# Shaping a nanobody against spore protein I

The target is small, acid-soluble spore protein I from Bacilli, or possibly one domain of it. Its site is largely helical, with hydrophobic side chains alongside several acidic ones. The binder is a 126-residue nanobody.

Target sequence: MNFQIRQAITSNVQGDSAAEFRDTVEDAIERGDEHLLPGLGVFLEKWWNTSSPDEQQQFTEKLSKAFQN

Starting binder: EVQLVESGGGVVQPGGSLRLSCAASGFTLSSYDMYWYRQAAGIERELIASISKGGDTDYVDSVKGRFTISRDNSENTMYLQMNSLRAEDTGLYYCAKLNPLYVDPSPELIREMAVWGQGTLVTVSS

Predicted structure:
Amino acid sequence: MNFQIRQAITSNVQGDSAAEFRDTVEDAIERGDEHLLPGLGVFLEKWWNTSSPDEQQQFTEKLSKAFQN
Amino acid sequence: EVQLVESGGGVVQPGGSLRLSCAASGFTLSSYDMYWYRQAAGIERELIASISKGGDTDYVDSVKGRFTISRDNSENTMYLQMNSLRAEDTGLYYCAKLNPLYVDPSPELIREMAVWGQGTLVTVSS
């Protein structure tokens, strides 16, 4: 009942270093476990909301290219 | 590369003590909830102790008061001090780290999805 993905993920990773974030993301991707996808979505949302329009534009261009095949 | 290496197991008489170590590499141990599990012959691994990244500890009833989990951040190592050992404590002892994107994990989820070490054998013989 009190389970909210955004709040839970934020609590779990509060204060983590860049190296720890990298480990978390790479492990989640390597596992391919769909249960981890919502948490990766929280990371993207946080990054997006703290990034410049230039960074956002560069990211969306890369996504467009990555999904062309 | 994330790795866990358990050590400190051995043969001990009932009532004896052992200190197990879990050396971590590839991550900062104190940034994660960490767990000790044990496995007796013919049984699945069972959770026995945990330490949260904030330092809160928890133990199952069968080891409470006899086992103490701790960590040394300078050595990136977690410990399990085991006192008043009994025959039923015999088994392989493992430490475990779980990806923090798993939310509110049950002991079963941890058992299935954690990164494990190779285990260290504790034998309590009368």

Nothing here is measured: structures and outcomes are all computed predictions. Numbering runs sequentially along each chain, not by an antibody scheme. Each step changes the working design, the best binder so far.

## Step 1

Problem: Binder S31 hydrogen-bonds to target E20, N99 bonds to target D27 and the T24 backbone, and L101 nestles among target I9, T24, L36, G39, L40 and F43. Do S31G, N99K and L101D together damage binding?

Solution: They do; predicted binding suffers badly, and the changes are dropped. No reliable complex emerges. Burying aspartate in a hydrophobic pocket is a likely cause, though any of the changes could contribute.

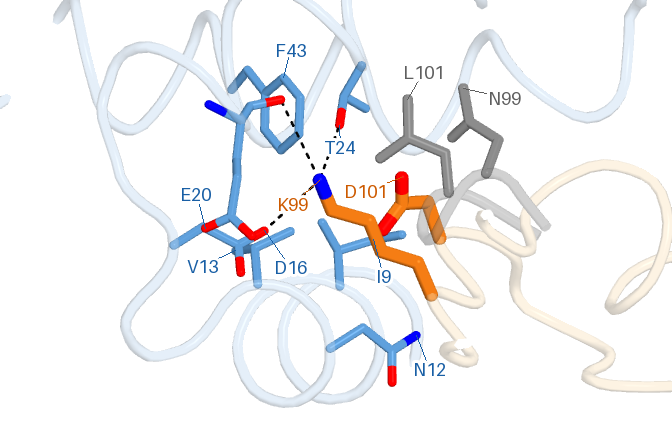
L101D and N99K near target I9, T24 and F43, with old side chains gray, new ones orange and target residues blue. Dashes in these pictures mark polar contacts in a single prediction; a bond that most other predictions lack is treated as absent in the text.

## Step 2

Problem: In CDR3, Y102 hydrogen-bonds to target D33 and touches target L36, V103 meets target F3, A8 and I9, and the M113 backbone bonds to target R31. Assume Y102M, V103T and M113Q are introduced. Is binding predicted to drop?

Solution: Yes, it is predicted to drop. The binder's placement becomes uncertain; losing tyrosine's hydroxyl or putting polar threonine against hydrophobic residues may be responsible.

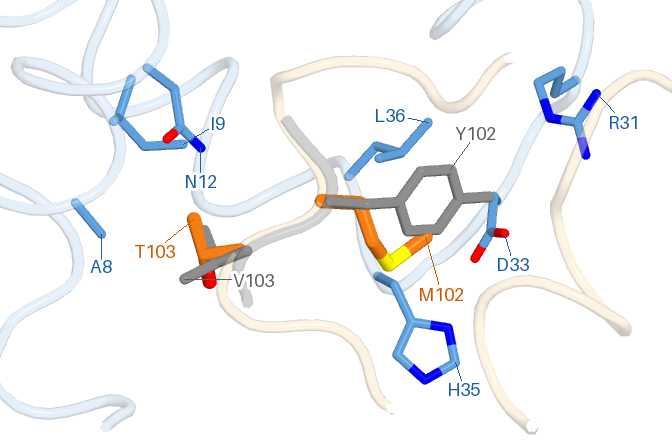
Y102M and V103T near target A8, I9, D33 and L36.

## Step 3

Problem: Binder N99 hydrogen-bonds to target D27 and the T24 backbone. Up, down or flat: how does N99M affect binding?

Solution: Down, in the prediction, with no dependable pose. Methionine cannot reproduce the amide's hydrogen bonds, which probably matters here.

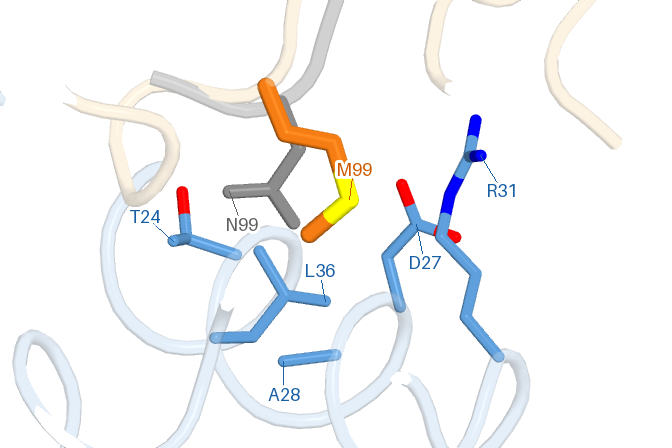
N99M near target T24, D27 and L36.

## Step 4

Problem: In CDR1, S31 hydrogen-bonds to target E20. Would you expect S31H to help the binder engage?

Solution: Yes, it is predicted to help, and S31H joins the working design. Histidine keeps the bond and also rests against target E20, so its larger surface may explain the gain. Binder Y32 picks up target D16 as K53 loses its salt bridge there, and P100 settles against target N12.

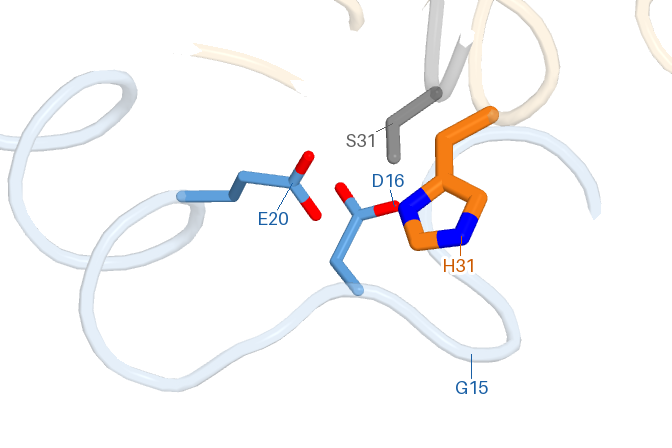
S31H beside target G15, D16 and E20.

## Step 5

Problem: Binder L101 occupies the pocket around target L36, L40 and F43. What happens to affinity with L101N?

Solution: Predicted affinity falls sharply, and no convincing pose remains. Asparagine is near leucine's size but polar, suggesting that this pocket needs a hydrophobic occupant.

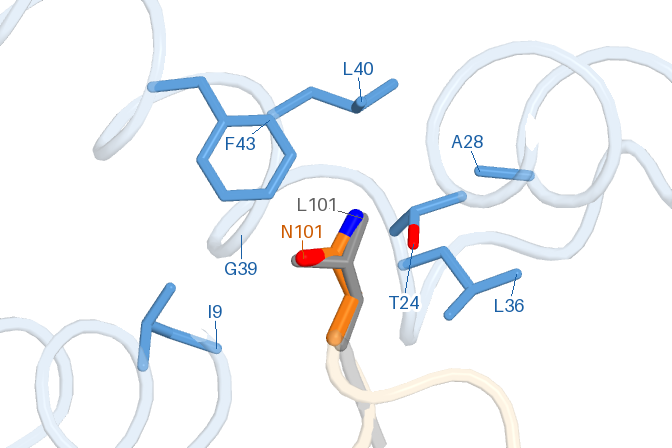
L101N among target I9, L36, L40 and F43.

## Step 6

Problem: Binder H31 contacts target E20, Y102 contacts target D33 and L36, and V103 touches target A8 and I9. What would you expect from H31N, Y102L and V103I?

Solution: Expect weaker binding. I103 additionally reaches target I5, but N31 keeps only the hydrogen bond to target E20, and L102 gives up target D33. These losses plausibly outweigh the added packing.

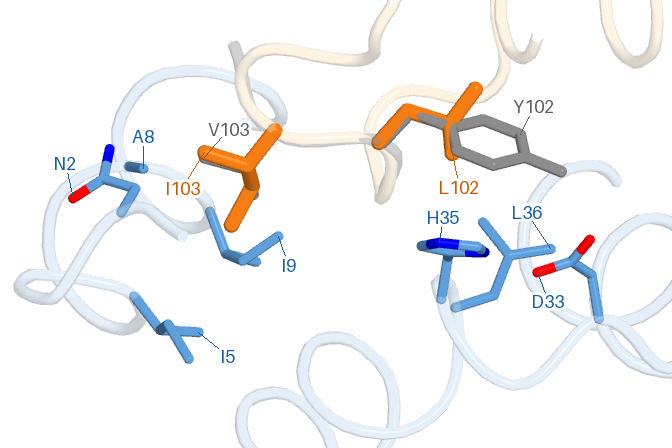
Y102L and V103I near target I5, I9, D33 and L36.

## Step 7

Problem: Binder T28 hydrogen-bonds to target E20, L101 fills the pocket, and Y102 meets target D33 and L36. Do T28Y, L101H and Y102V harm binding?

Solution: They do; predicted binding suffers heavily. The complex cannot be modelled reliably. Polar histidine in the pocket is a suspect, given step 5, but is not tested alone.

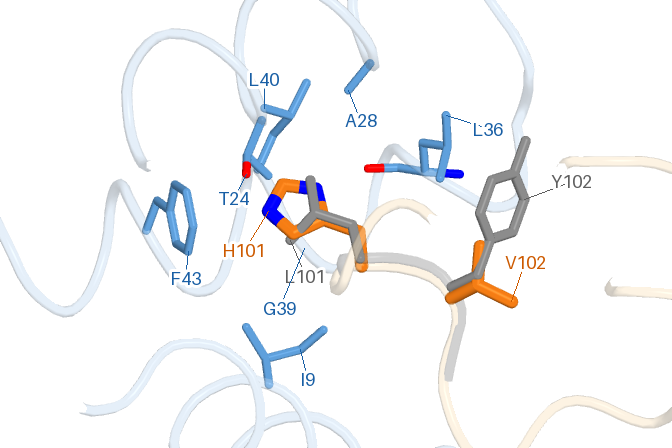
L101H and Y102V near target L36, L40 and F43.

## Step 8

Problem: Binder S30 has no lasting target contact, V103 touches target A8 and I9, and the M113 backbone bonds to target R31. Suppose S30G, V103L and M113N are made. Is binding predicted to drop?

Solution: No, it is predicted to rise, and all three enter the working design. L103 extends to target I5, N113 keeps the backbone bond, and G30 stays out of contact. Fuller hydrophobic packing may help, though I103 also reaches target I5 in step 6, and the credit cannot be divided.

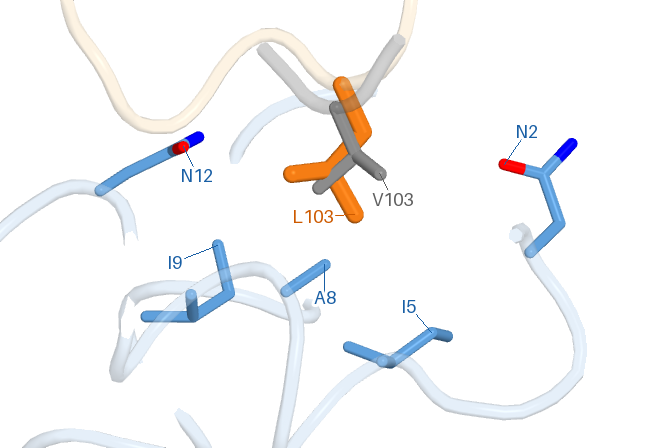
V103L against target I5, A8 and I9.

## Step 9

Problem: Binder H31 and Y32 both contact target D16 and E20, while the N113 backbone bonds to target R31. Do H31N, Y32T and N113D send binding up, down or leave it flat?

Solution: Down, as computed. N31 only grazes target G15 and D16, and T32 loses steady contact, so these side chains may be too short. D113 forms a salt bridge with target R31 but lies near acidic target D33.

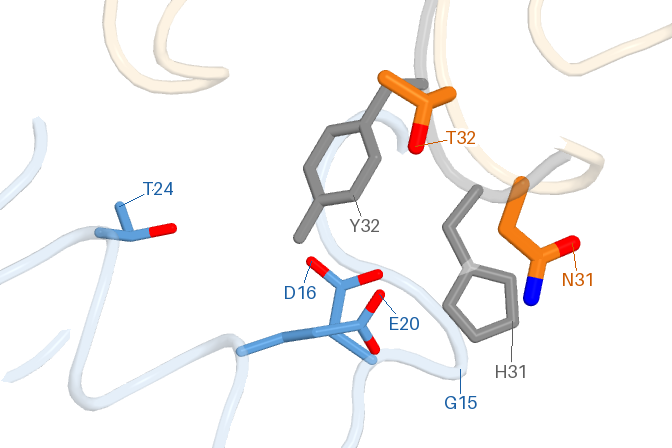
H31N and Y32T near target G15, D16 and E20.

## Step 10

Problem: In CDR2, G54 makes no consistent target contact. Should G54F help engagement?

Solution: No, predicted engagement seems unaffected, and glycine stays. The ring merely brushes target S11, apparently too lightly to matter.

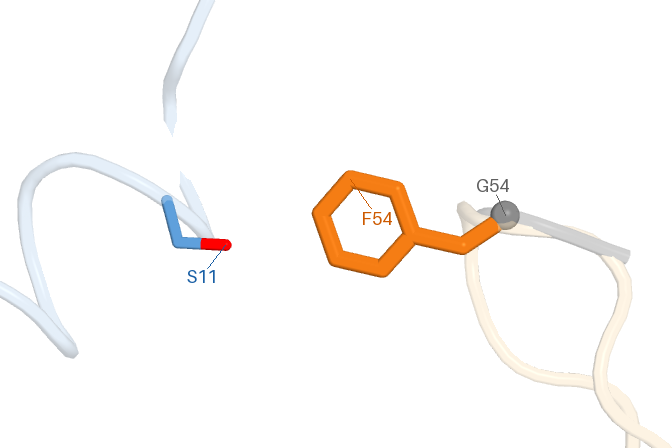
G54F beside target S11.

## Step 11

Problem: Binder F27 skims target E20, H31 hydrogen-bonds to target D16 and E20, and A114 grazes target R31. What happens to affinity with F27S, H31L and A114M?

Solution: Modelled affinity falls steeply, leaving no trustworthy pose. Leucine cannot make histidine's hydrogen bonds, and removing F27 might also unsettle CDR1.

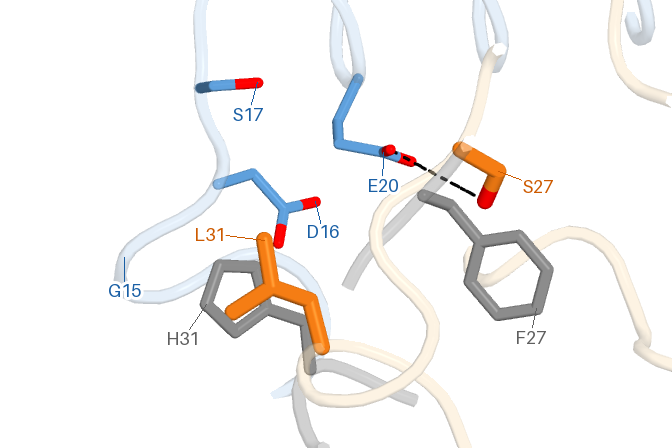
H31L and F27S near target D16 and E20.

## Step 12

Problem: Binder N113 bonds through its backbone to target R31. What would you expect from N113D alone?

Solution: Expect weaker binding. Aspartate keeps that bond and adds a salt bridge to target R31, but sits close to target D33. Repulsion, or the cost of stripping water from the charge, probably exceeds the benefit.

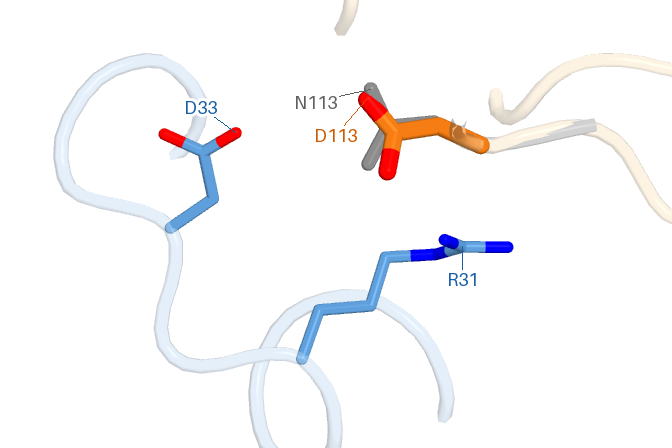
N113D near target R31 and D33.

## Step 13

Problem: Binder H31 bonds to target D16 and E20, K53 bonds to the target backbone at S11, N12 and Q14, and L103 covers target I5, A8 and I9. Do H31Y, K53N and L103M damage binding?

Solution: They do; computed binding is far poorer. With no reliable pose, the cause is unclear, though asparagine may lack lysine's reach.

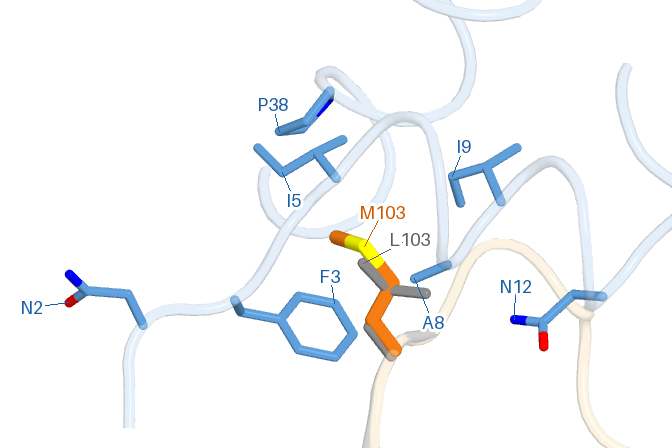
L103M near target I5, A8 and I9.

## Step 14

Problem: Binder H31 and Y32 engage target D16 and E20. P100 lies against target V13 and T24, its backbone bonded to target N12. Assume H31K, Y32K and P100Y are introduced. Is binding predicted to drop?

Solution: Yes, it is predicted to drop a long way. K32 forms a salt bridge with target D16, and Y100 adds hydrogen bonds to target D16 and T24. However, K31 loses both acids, and the bonds of binder T28 and K53 are disturbed. Those losses, perhaps with the loss of proline's rigidity, seem to dominate.

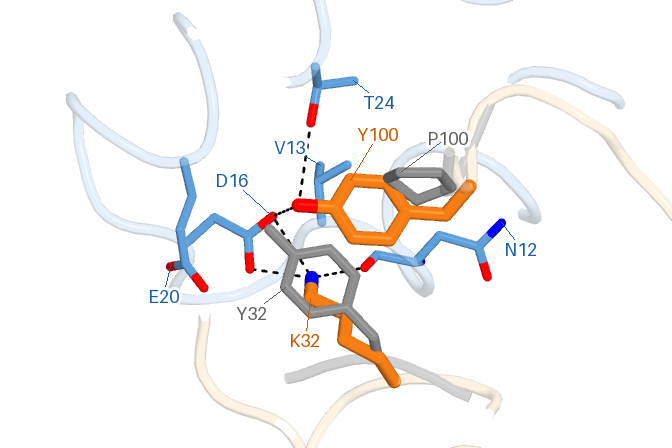
P100Y and Y32K near target N12, V13, D16 and T24.

## Step 15

Problem: Binder Y102 hydrogen-bonds to target D33 and leans on target D33, H35 and L36. Up, down or flat: what does Y102L alone do?

Solution: Predicted binding goes down. Leucine still touches target H35 and L36 but loses target D33, which binder E112 now approaches. Trading a hydrogen bond for repulsion is a plausible cause; binder Y32 also loses its bond to target D16.

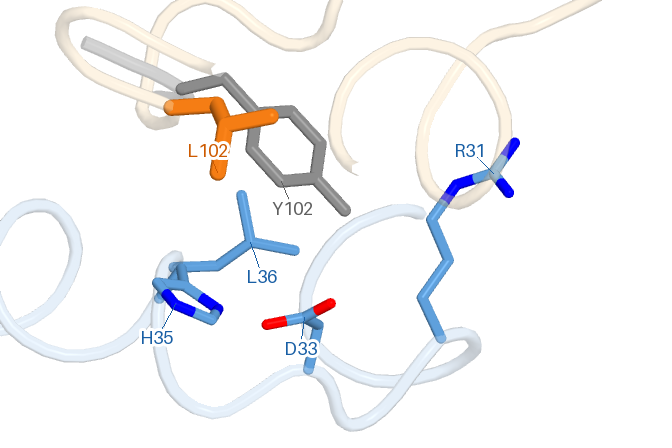
Y102L beside target D33, H35 and L36.

## Step 16

Problem: Binder Y102 contacts target D33, H35 and L36; R111 and E112 have no regular target partner. Would Y102L with R111K and E112R help engagement?

Solution: No, they are predicted to hinder it. R112 forms a salt bridge with target D33, K111 stays free, and L102 touches only target L36. Removing the like-charge pair apparently does not make up for losing tyrosine.

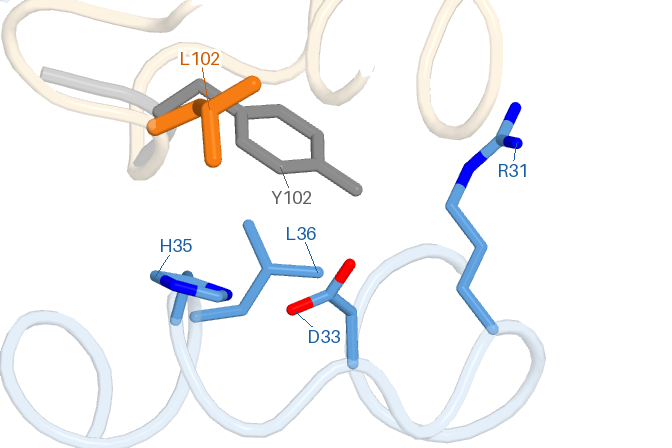
Y102L near target R31, D33 and L36.

## Step 17

Problem: In CDR1, L29 has no persistent target contact. What happens to affinity with L29I?

Solution: Predicted affinity holds about steady, and leucine stays. Isoleucine makes no lasting contact either, which probably explains the indifference.

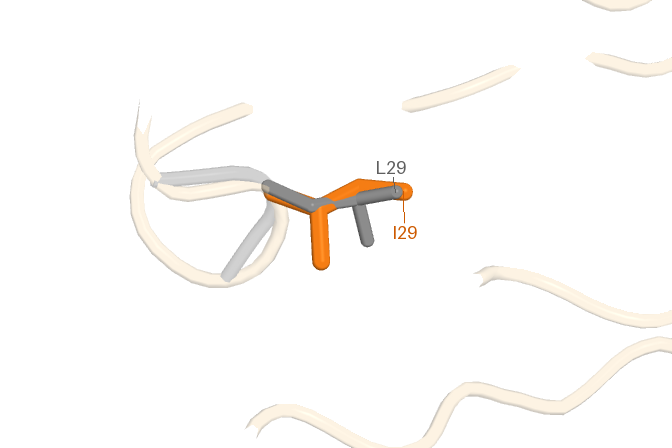
L29I, with no target residue close enough to draw.

## Step 18

Problem: Binder L101 fills the pocket, L103 covers target I5, A8 and I9, and A114 brushes target R31. What would you expect from L101Y, L103Q and A114L?

Solution: Expect much weaker binding. No credible pose is found. Tyrosine may overfill the pocket, while glutamine may be too polar for the neighbouring patch.

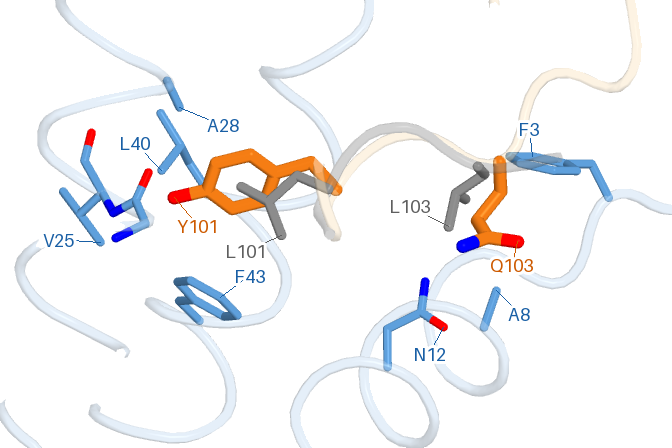
L101Y and L103Q near target A8, T24, L40 and F43.

## Step 19

Problem: Binder Y32 hydrogen-bonds to target D16 and touches target E20, L98 in CDR3 has no steady contact, and Y102 meets target D33, H35 and L36. Do Y32R, L98G and Y102L damage binding?

Solution: They don't; predicted binding improves greatly, and all three are kept. R32 forms a salt bridge with target D16. L102 touches target L36 and bonds through its backbone to target N12, while binder L109 and E112 reach target H35 and R31. Some contacts go, including binder N99's with target T24 and L101's with target I9.

Since Y102L alone is unfavorable, the gain presumably depends on Y32R, L98G or both. Arginine suits the acidic surface, and glycine might let CDR3 settle differently, but neither is tested separately.

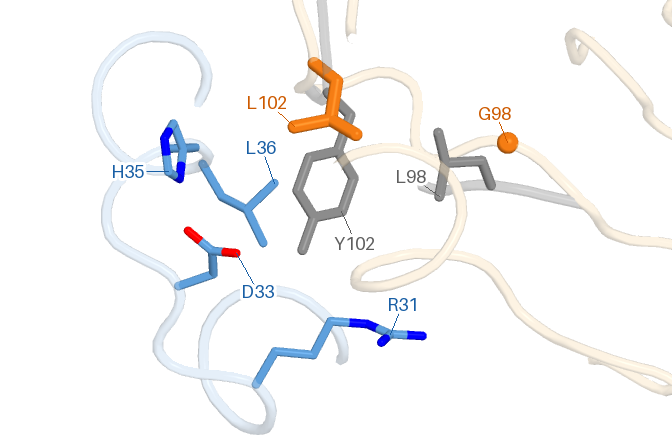
Y102L and L98G near target R31, D33, H35 and L36.

## The resulting design

The best design comes from step 19 and carries S30G, S31H, Y32R, L98G, Y102L, V103L and M113N. It is predicted to bind far better than the starting nanobody, with a confidently modelled interface.

Final binder: EVQLVESGGGVVQPGGSLRLSCAASGFTLGHRDMYWYRQAAGIERELIASISKGGDTDYVDSVKGRFTISRDNSENTMYLQMNSLRAEDTGLYYCAKGNPLLLDPSPELIRENAVWGQGTLVTVSS

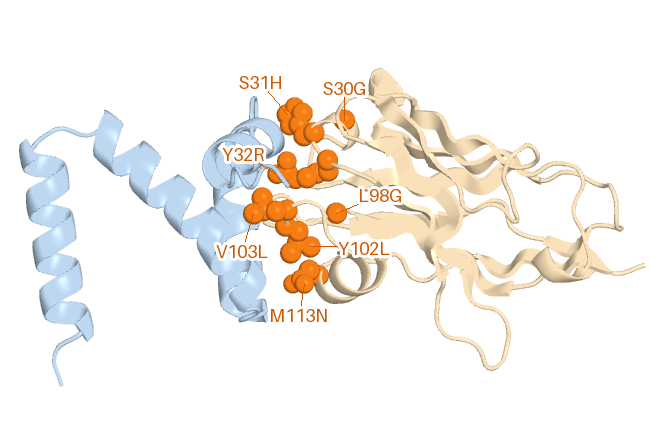
The final complex, with the target pale blue, the binder pale orange and side chains that differ from the start as orange spheres.

## What this target wants

The predictions favor a hydrophobic CDR3 centre: leucine at binder 101 in the pocket around target L36, L40 and F43, flanked by P100 on target V13 and L103 on target I5, A8 and I9. At binder 102, tyrosine fares better than leucine until Y32R and L98G accompany the change.

Around that centre, they favor polar side chains with reach: binder H31 for target D16 and E20, R32 for target D16, and K53 for the target backbone at S11, N12 and Q14. Neutral asparagine suits binder 113, which hydrogen-bonds to target D33 in the final model.

They disfavor polar residues at binder 101, methionine at 99 and aspartate at 113. Combinations that replace H31 or put tyrosine at 100 or 101 also fare poorly. A new salt bridge is no guarantee of better predicted binding, so weigh it against neighbouring charges and the contacts given up.